# Designing a minibinder for a protein adenylyltransferase

The target is a protein adenylyltransferase, or one domain of it: MEMNKNNFKFKKTEIGLIPEDWEVVKYIKVLKKLKPILEREFKVSKIGLFGSVVRNEQSQDSDIDIIVEFSEPIGLKFVELAEFLEKKLGRKVDLVSSKGISPYIKPYIEKEVIYI

The starting minibinder is: MTFLEFLKLMLPILLKFMPDYKELIAEQIDDEVFLFGITRSGRKRQLGIFGDDEESRKEIRDFIERNQ

Predicted starting complex, target first:
């Protein structure tokens, strides 16, 4: 295996070189800080990032793919949760619950997901 | 009447308040009822997760009342 940083690419900016995957680290930090609120206000028992942002394939307009589990059904607060996350992350969110995902797709998500 | 049957009857009304979607789908998965929306590009989005209880029915009625 090549020991070089194949998954750590840098881009040149006015302030120097920065890792291209910097964005996902930011989202992880934000979600970790939000976790008590997510648990208390939205009954979230588990939350993870997946999709293009964790694969470092996101475009400027890509949604952030988020998978959640709940301790109990939350009704239409599901939409409120998605909007809350969009506001906190500064980007559109594609929110899915584990139970609502096709069983044919779920294993692929589980292979790449970063749980917070 | 089950909550799934109730929600299916409400879908046309709910759709009026959700203009990003061309279609709404209610589906029972295990002991929970899911509300999905189909975007105009054909993507399926989860919109809600409900139990079969009076609280869920009240929530749908309250949503419709607030948005009329």
């Amino acid at each position: 295996m090549e020991m070089n940083k194949n998954n750590f690419k840098f881009k040149k900016t006015e302030i120097g070189l920065i890792p291209e995957d910097w964005e996902v680290v930011k989202y992880i930090k934000v979600l970790k800080k939000l976790k008590p609120i997510l648990e208390r206000e939205f009954k979230v028992s588990k939350i993870g990032l997946f999709g293009s942002v964790v694969r470092n394939e996101q475009s400027q307009d890509s949604d952030i793919d988020i998978i959640v589990e709940f301790s109990e059904p939350i009704g239409l607060k599901f939409v409120e949760l998605a909007e809350f996350l969009e506001k906190k992350l500064g980007r559109k969110v594609d929110l899915v619950s584990s139970k609502g995902i096709s069983p044919y797709i779920k294993p692929y998500i589980e292979k790449e997901v970063i749980y917070i | 009447m089950t909550f799934l049957e109730f929600l299916k009857l409400m879908l046309p009304i709910l759709l009026k308040f959700m203009p990003d979607y061309k279609e709404l789908i209610a589906e029972q998965i295990d002991d929970e009822v899911f509300l999905f929306g189909i975007t105009r590009s054909g993507r399926k989005r989860q919109l809600g997760i409900f139990g079969d209880d009076e609280e869920s029915r009240k929530e749908i009625r309250d949503f419709i009342e607030r948005n009329q």

Nothing here was tested in a laboratory, so every structure and every effect on binding is a prediction.

## The third strand and second helix

Binder Q46, on the third strand, rests against target F78, V96, S97 and G100, and hydrogen-bonds to S97 and the backbones of S97 and G100. Is predicted binding tighter, looser or the same with Q46N? Far looser. Asparagine keeps only the F78 contact and one hydrogen bond to S97. Its amide is one carbon closer to the backbone and probably cannot reach the other partners.

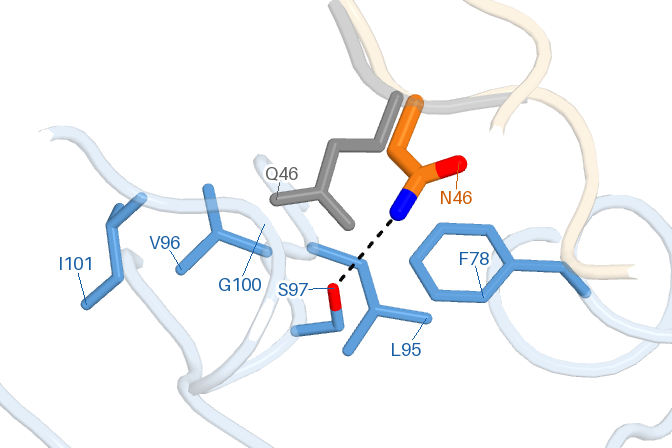
Q46N beside target F78, V96, S97 and G100, with the old side chain gray, the new one orange and target residues blue. Throughout, dashed lines are the polar contacts of just the one model drawn; the discussion ignores those that don't recur across predictions.

Binder F63, in the second helix, lies against target L76. What effect does F63Y have on modelled binding? A neutral one, and F63 stays. Tyrosine also meets L76, suggesting that the ring does the work and the added hydroxyl matters little.

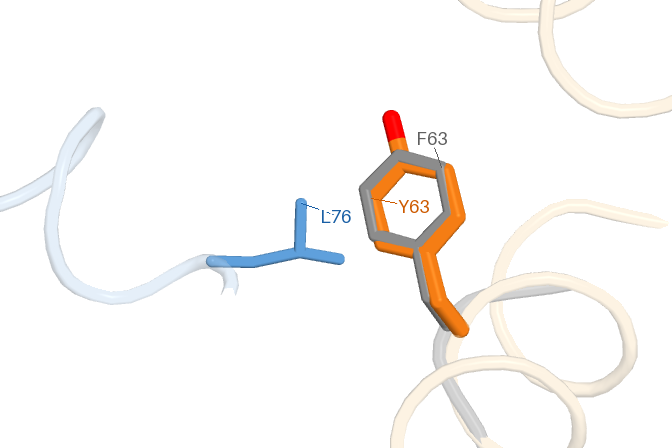
F63Y beside target L76.

In the same helix, binder E59 contacts target G75 and L76 and hydrogen-bonds to the L76 backbone. How would E59K change the predicted interaction? It would weaken it. Lysine only grazes target I74 and G75, and the hydrogen bond is gone. A carboxylate can accept a bond from a backbone NH, which lysine's positive amine cannot do.

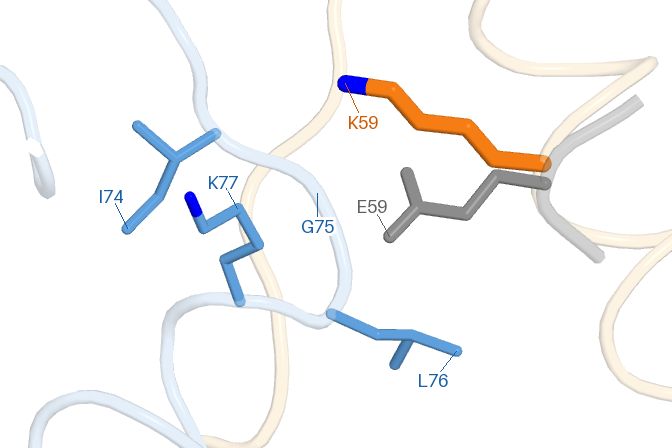
E59K near target I74, G75, L76 and K77.

## Around target K99, L76 and P73

Binder F34, on the second strand, sits against target K99 and G100. Would the F34W variant be expected to bind less well than the starting design? Yes, much weaker binding is predicted. The model finds no reliable placement for this variant, so its contacts are unknown. The double ring may be too large for the space.

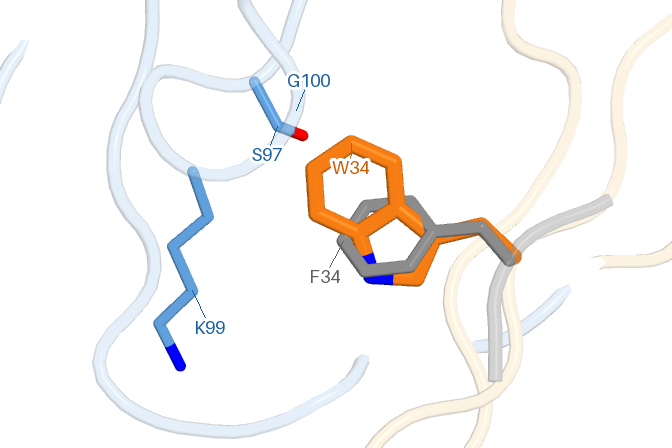
F34W with target S97, K99 and G100.

Binder I60, in the second helix, only brushes target L76. Is I60W expected to increase affinity? No, a large decrease is expected. Again the bound arrangement is uncertain. One possibility is that a large aromatic group disturbs how this helix sits against the rest of the binder.

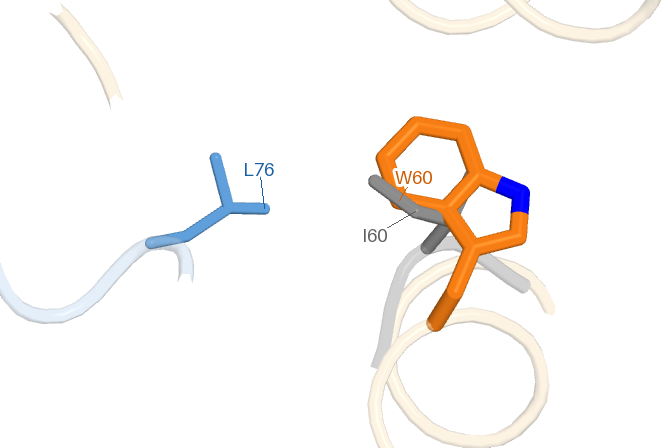
I60W with target L76.

Binder E32, on the second strand, touches target P73 and forms a salt bridge with target K99. Does E32Y make a better, worse or equivalent predicted binder? An equivalent one, and it is not kept. Tyrosine gives up the salt bridge but lies against both P73 and K99, which may compensate in this setting.

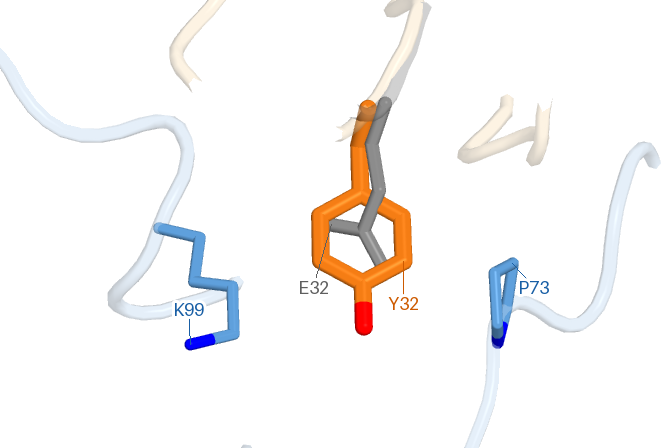
E32Y between target P73 and K99.

E32H replaces the same glutamate, the partner of target P73 and K99, with a smaller ring. Is computed binding tighter, looser or the same? About the same. Histidine contacts only P73, so the salt bridge appears dispensable in the starting design, even without a replacement contact to K99.

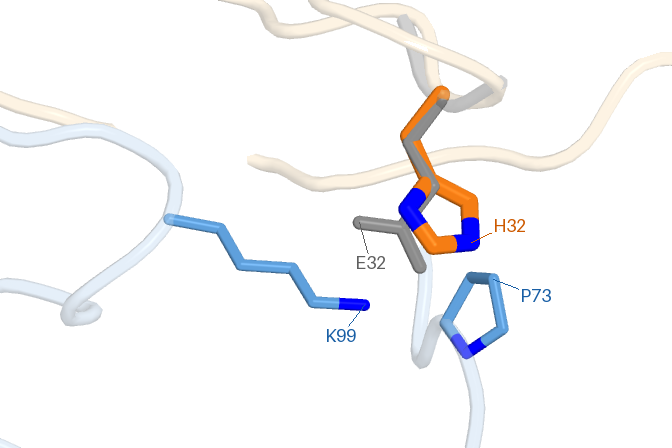
E32H with target P73 and K99.

## Binder loops and the edge of the site

Binder M18 lies in a loop and has no consistent contact with the target. What is the predicted effect of M18F on binding? Positive, and this becomes the best design so far. Phenylalanine lightly touches target L76 and V79. It may extend the nonpolar cover over these residues or steady its own loop, though such faint contacts leave the reason open.

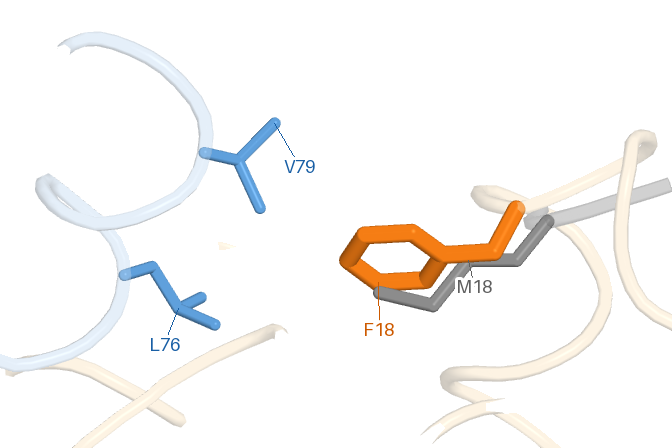
M18F near target L76 and V79.

Binder G51, in the loop after the third strand, grazes target P73. How would adding G51A change the modelled interaction? It would strengthen it, and M18F/G51A is now the best design so far. Alanine still only grazes P73, so contacts do not explain the gain. It allows fewer backbone shapes than glycine and may hold the loop nearer its bound form.

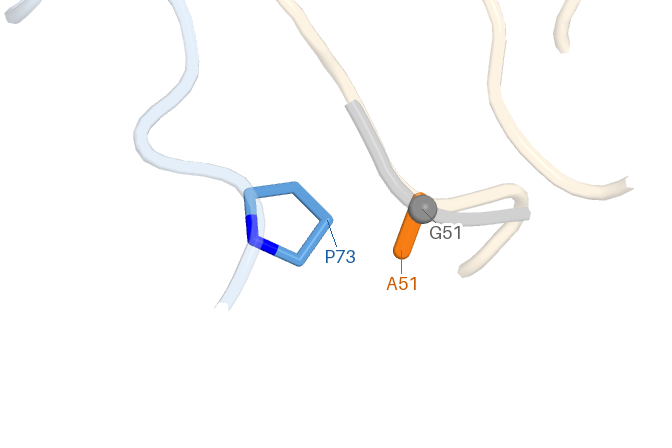
G51A beside target P73.

Binder I29, on the first strand, lightly touches target K99 and G100. Would weaker binding be expected from I29E than from the best design so far? No, comparable binding is predicted, and I29 stays. Glutamate finds no lasting partner, despite the nearby lysine. Binder Q46 loses its packing with target V96 and S97 and its hydrogen bond to G100, while binder E32 gains contact with K99, and binder I49 and A51 with P73. These shifts may offset one another.

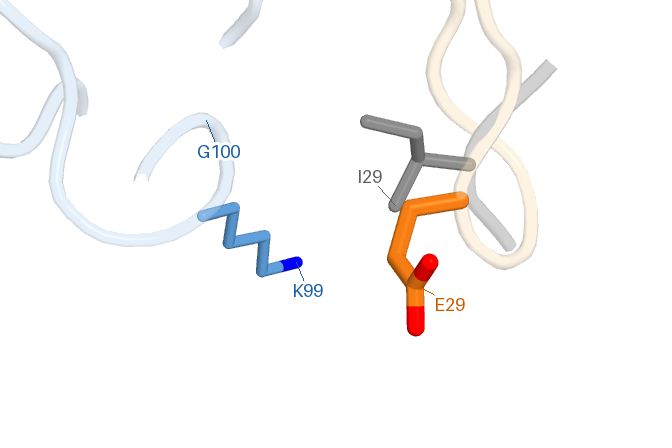
I29E near target K99 and G100.

## The face around target G75 and L76

In the best design so far, binder E59 touches target G75 and still hydrogen-bonds to the L76 backbone. Is E59A expected to raise affinity? No, a decrease is expected. Alanine makes no stable contact with the target. Since a small neutral residue and a long positive one both fall short, the likely common cause is the loss of glutamate's hydrogen bond.

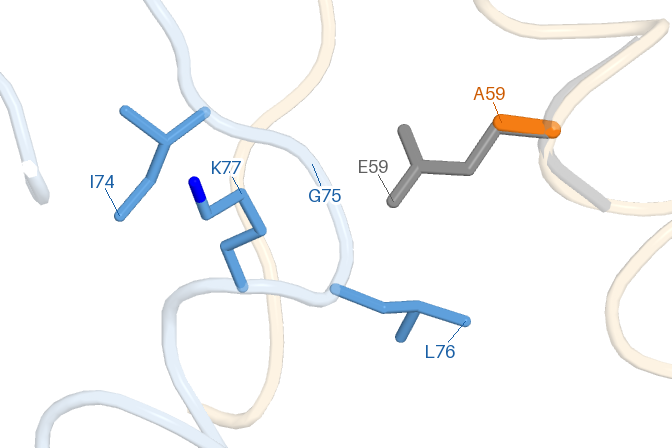
E59A near target I74, G75, L76 and K77.

Binder K44 belongs to the third strand but has no regular partner on the target. Is the K44E variant predicted to be a better, worse or equivalent binder? Equivalent, and it is set aside. Glutamate has no partner either, which is probably why reversing the charge matters so little.

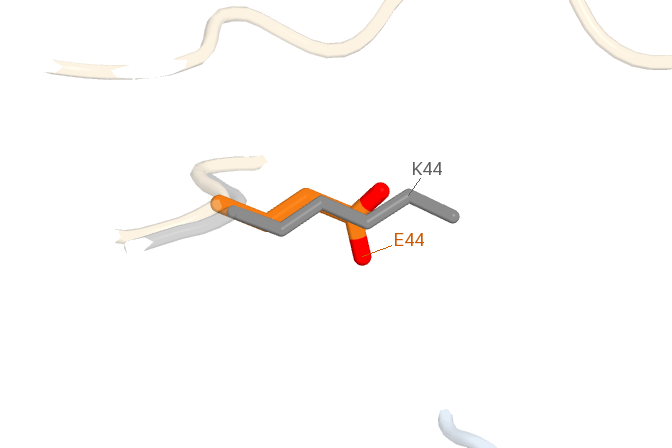
K44E, with no target residue close enough to be drawn.

Binder D53, in the loop leading to the second helix, also makes no sustained target contact. Does D53N leave predicted binding tighter, looser or the same? The same, so D53 remains. Asparagine stays clear of the target too, and this negative charge seems unimportant to the interface.

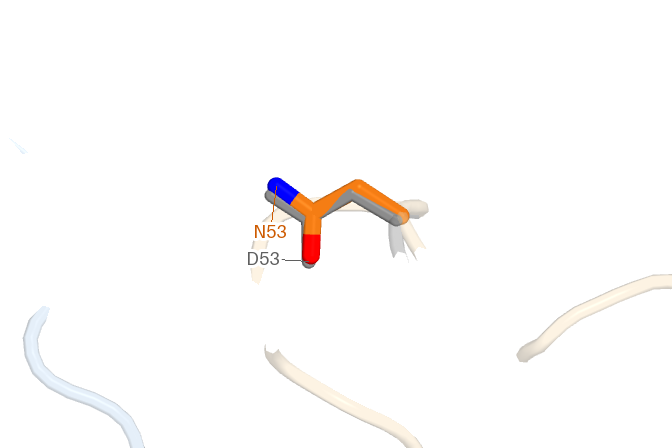
D53N, with no target residue in drawing range.

Binder I60 still makes only glancing contact with target L76. What does I60F do to computed binding? The effect is strongly negative. Phenylalanine touches L76 no more than isoleucine did, and neighboring binder E59 loses both its G75 contact and its hydrogen bond to L76. Together with I60W, this suggests that an aromatic ring here pushes the helix out of position.

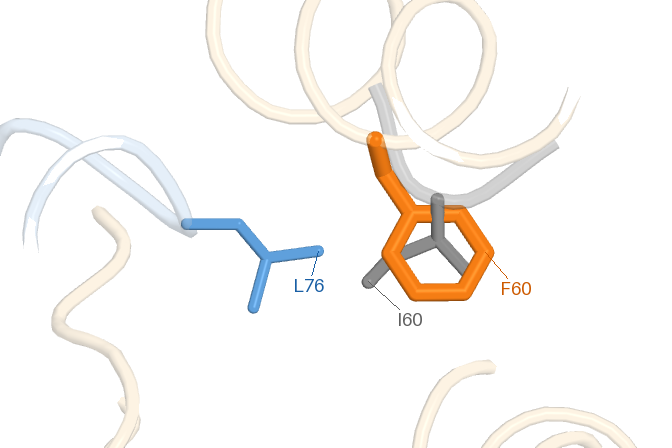
I60F beside target L76.

Binder F50, on the third strand, covers target G75 and L76. How would F50H alter the predicted interaction? It would weaken it. Histidine meets the same two residues, binder E59 and I60 gain packing with L76, and binder Q46 loses packing with target S97. Those shifts do not clearly explain the decline, but a smaller, more polar ring is probably a poorer match for leucine.

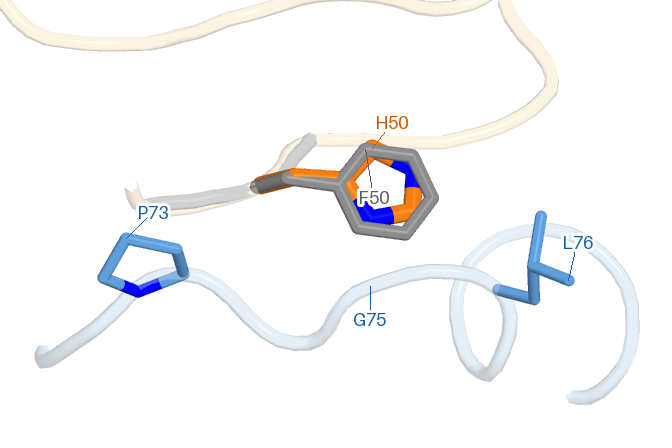
F50H with target P73, G75 and L76.

## The binder's sheet against the target

Binder L35, on the second strand, just reaches target L76. Would the L35T variant be expected to bind less well than the best design so far? Yes, weaker binding is predicted. Threonine loses that contact, and binder Q46 loses its packing with target V96 and S97 and its hydrogen bond to G100. I29E shed the same Q46 contacts without a predicted cost, so the loss of leucine's nonpolar bulk may matter as well.

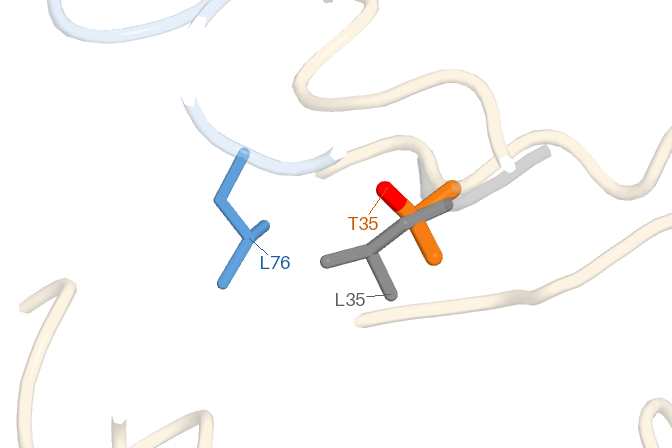
L35T near target L76.

L35W puts a much larger side chain in place of that leucine and its light touch on target L76. Is an increase in affinity expected? No, a large decrease is expected. Tryptophan does press against L76, as binder E59 now does, and binder I49 gains contact with target P73. However, Q46 loses the same contacts as with threonine. Leucine seems to be the size that keeps the sheet well seated, and extra contact does not make up for disturbing it.

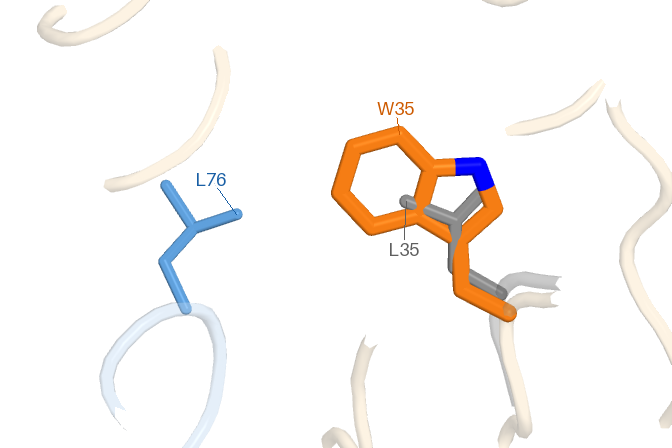
L35W beside target L76.

Binder I49, on the third strand, nestles against target F70 and F78, while its backbone hydrogen-bonds to those of target I74 and G75. Does I49S give a better, worse or equivalent predicted binder? A better one, and it joins M18F/G51A in the best design so far. Serine keeps only the backbone bond to G75, so the contacts do not account for the gain. A smaller side chain might relieve crowding as the strand settles against the target's loop.

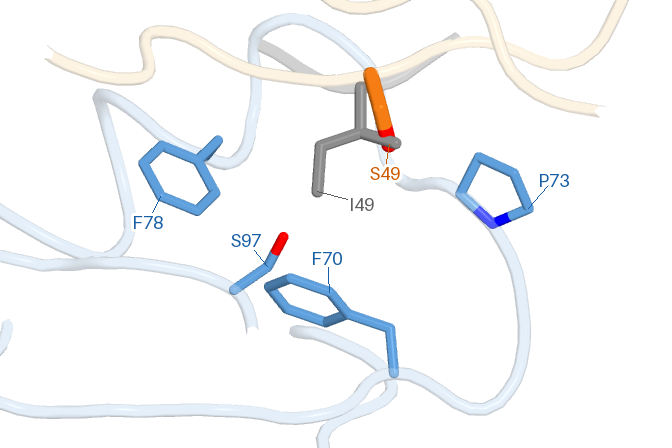
I49S with target F70, P73, F78 and S97.

In this updated design, binder E32 still touches target P73 and forms its salt bridge with K99. Is predicted binding tighter, looser or the same with E32Y now? Far looser, so E32 stays. Tyrosine lies against P73 and K99 just as it did when the change was neutral, and these contacts do not explain the difference. The salt bridge may matter more once M18F/I49S/G51A is present, but no variant shows which of those changes is responsible.

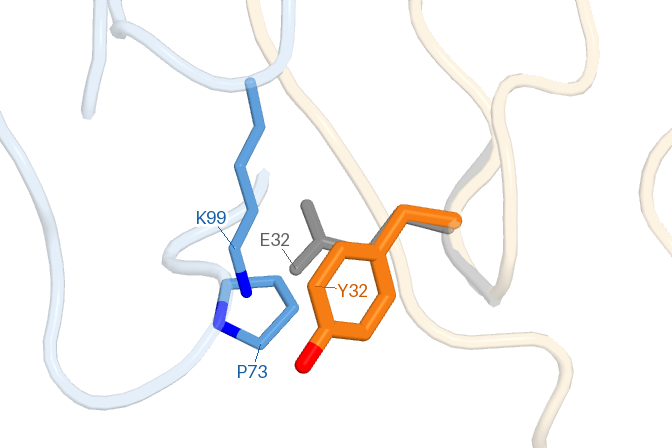
E32Y with target P73 and K99.

## What this target wants from a binder

The best design overall is M18F/I49S/G51A, which is predicted to bind far better than the starting design and has a confidently modelled interface.

Its sequence is: MTFLEFLKLMLPILLKFFPDYKELIAEQIDDEVFLFGITRSGRKRQLGSFADDEESRKEIRDFIERNQ

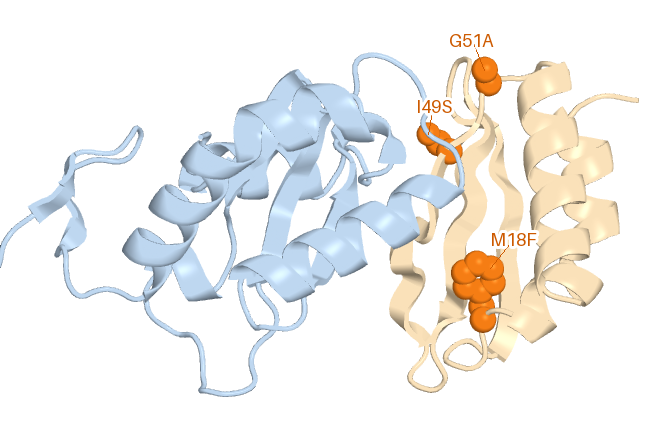
The whole final complex, with the target pale blue, the binder pale orange and the side chains that differ from the start as orange spheres.

The predictions favor polar side chains that reach the target's backbone: glutamine at binder position 46 for target S97 and G100, and glutamate at 59 for target L76. The binder's own backbone at 49 bonds to target G75, and serine is preferred there over isoleucine. Glutamate at binder position 32 pairs with target K99 and is best retained in the improved design. Binder R45 forms a salt bridge with target D94, and binder L47 meets target V79, although neither was varied.

Around target L76, the predictions favor nonpolar side chains of well-matched size: phenylalanine at binder positions 18 and 50, leucine at 35, isoleucine at 60 and an aromatic ring at 63. Phenylalanine at 34 suits target K99 and G100, and alanine is preferred to glycine at 51. The charge changes at 44 and 53 make little predicted difference.

The model disfavors shortening binder Q46, removing the carboxylate of E59, placing polar residues at 35 or 50, and adding bulk, whether as tryptophan at 34, 35 or 60 or as phenylalanine at 60. More contact does not reliably mean better predicted binding, and a change that is neutral in one design needs checking again in another.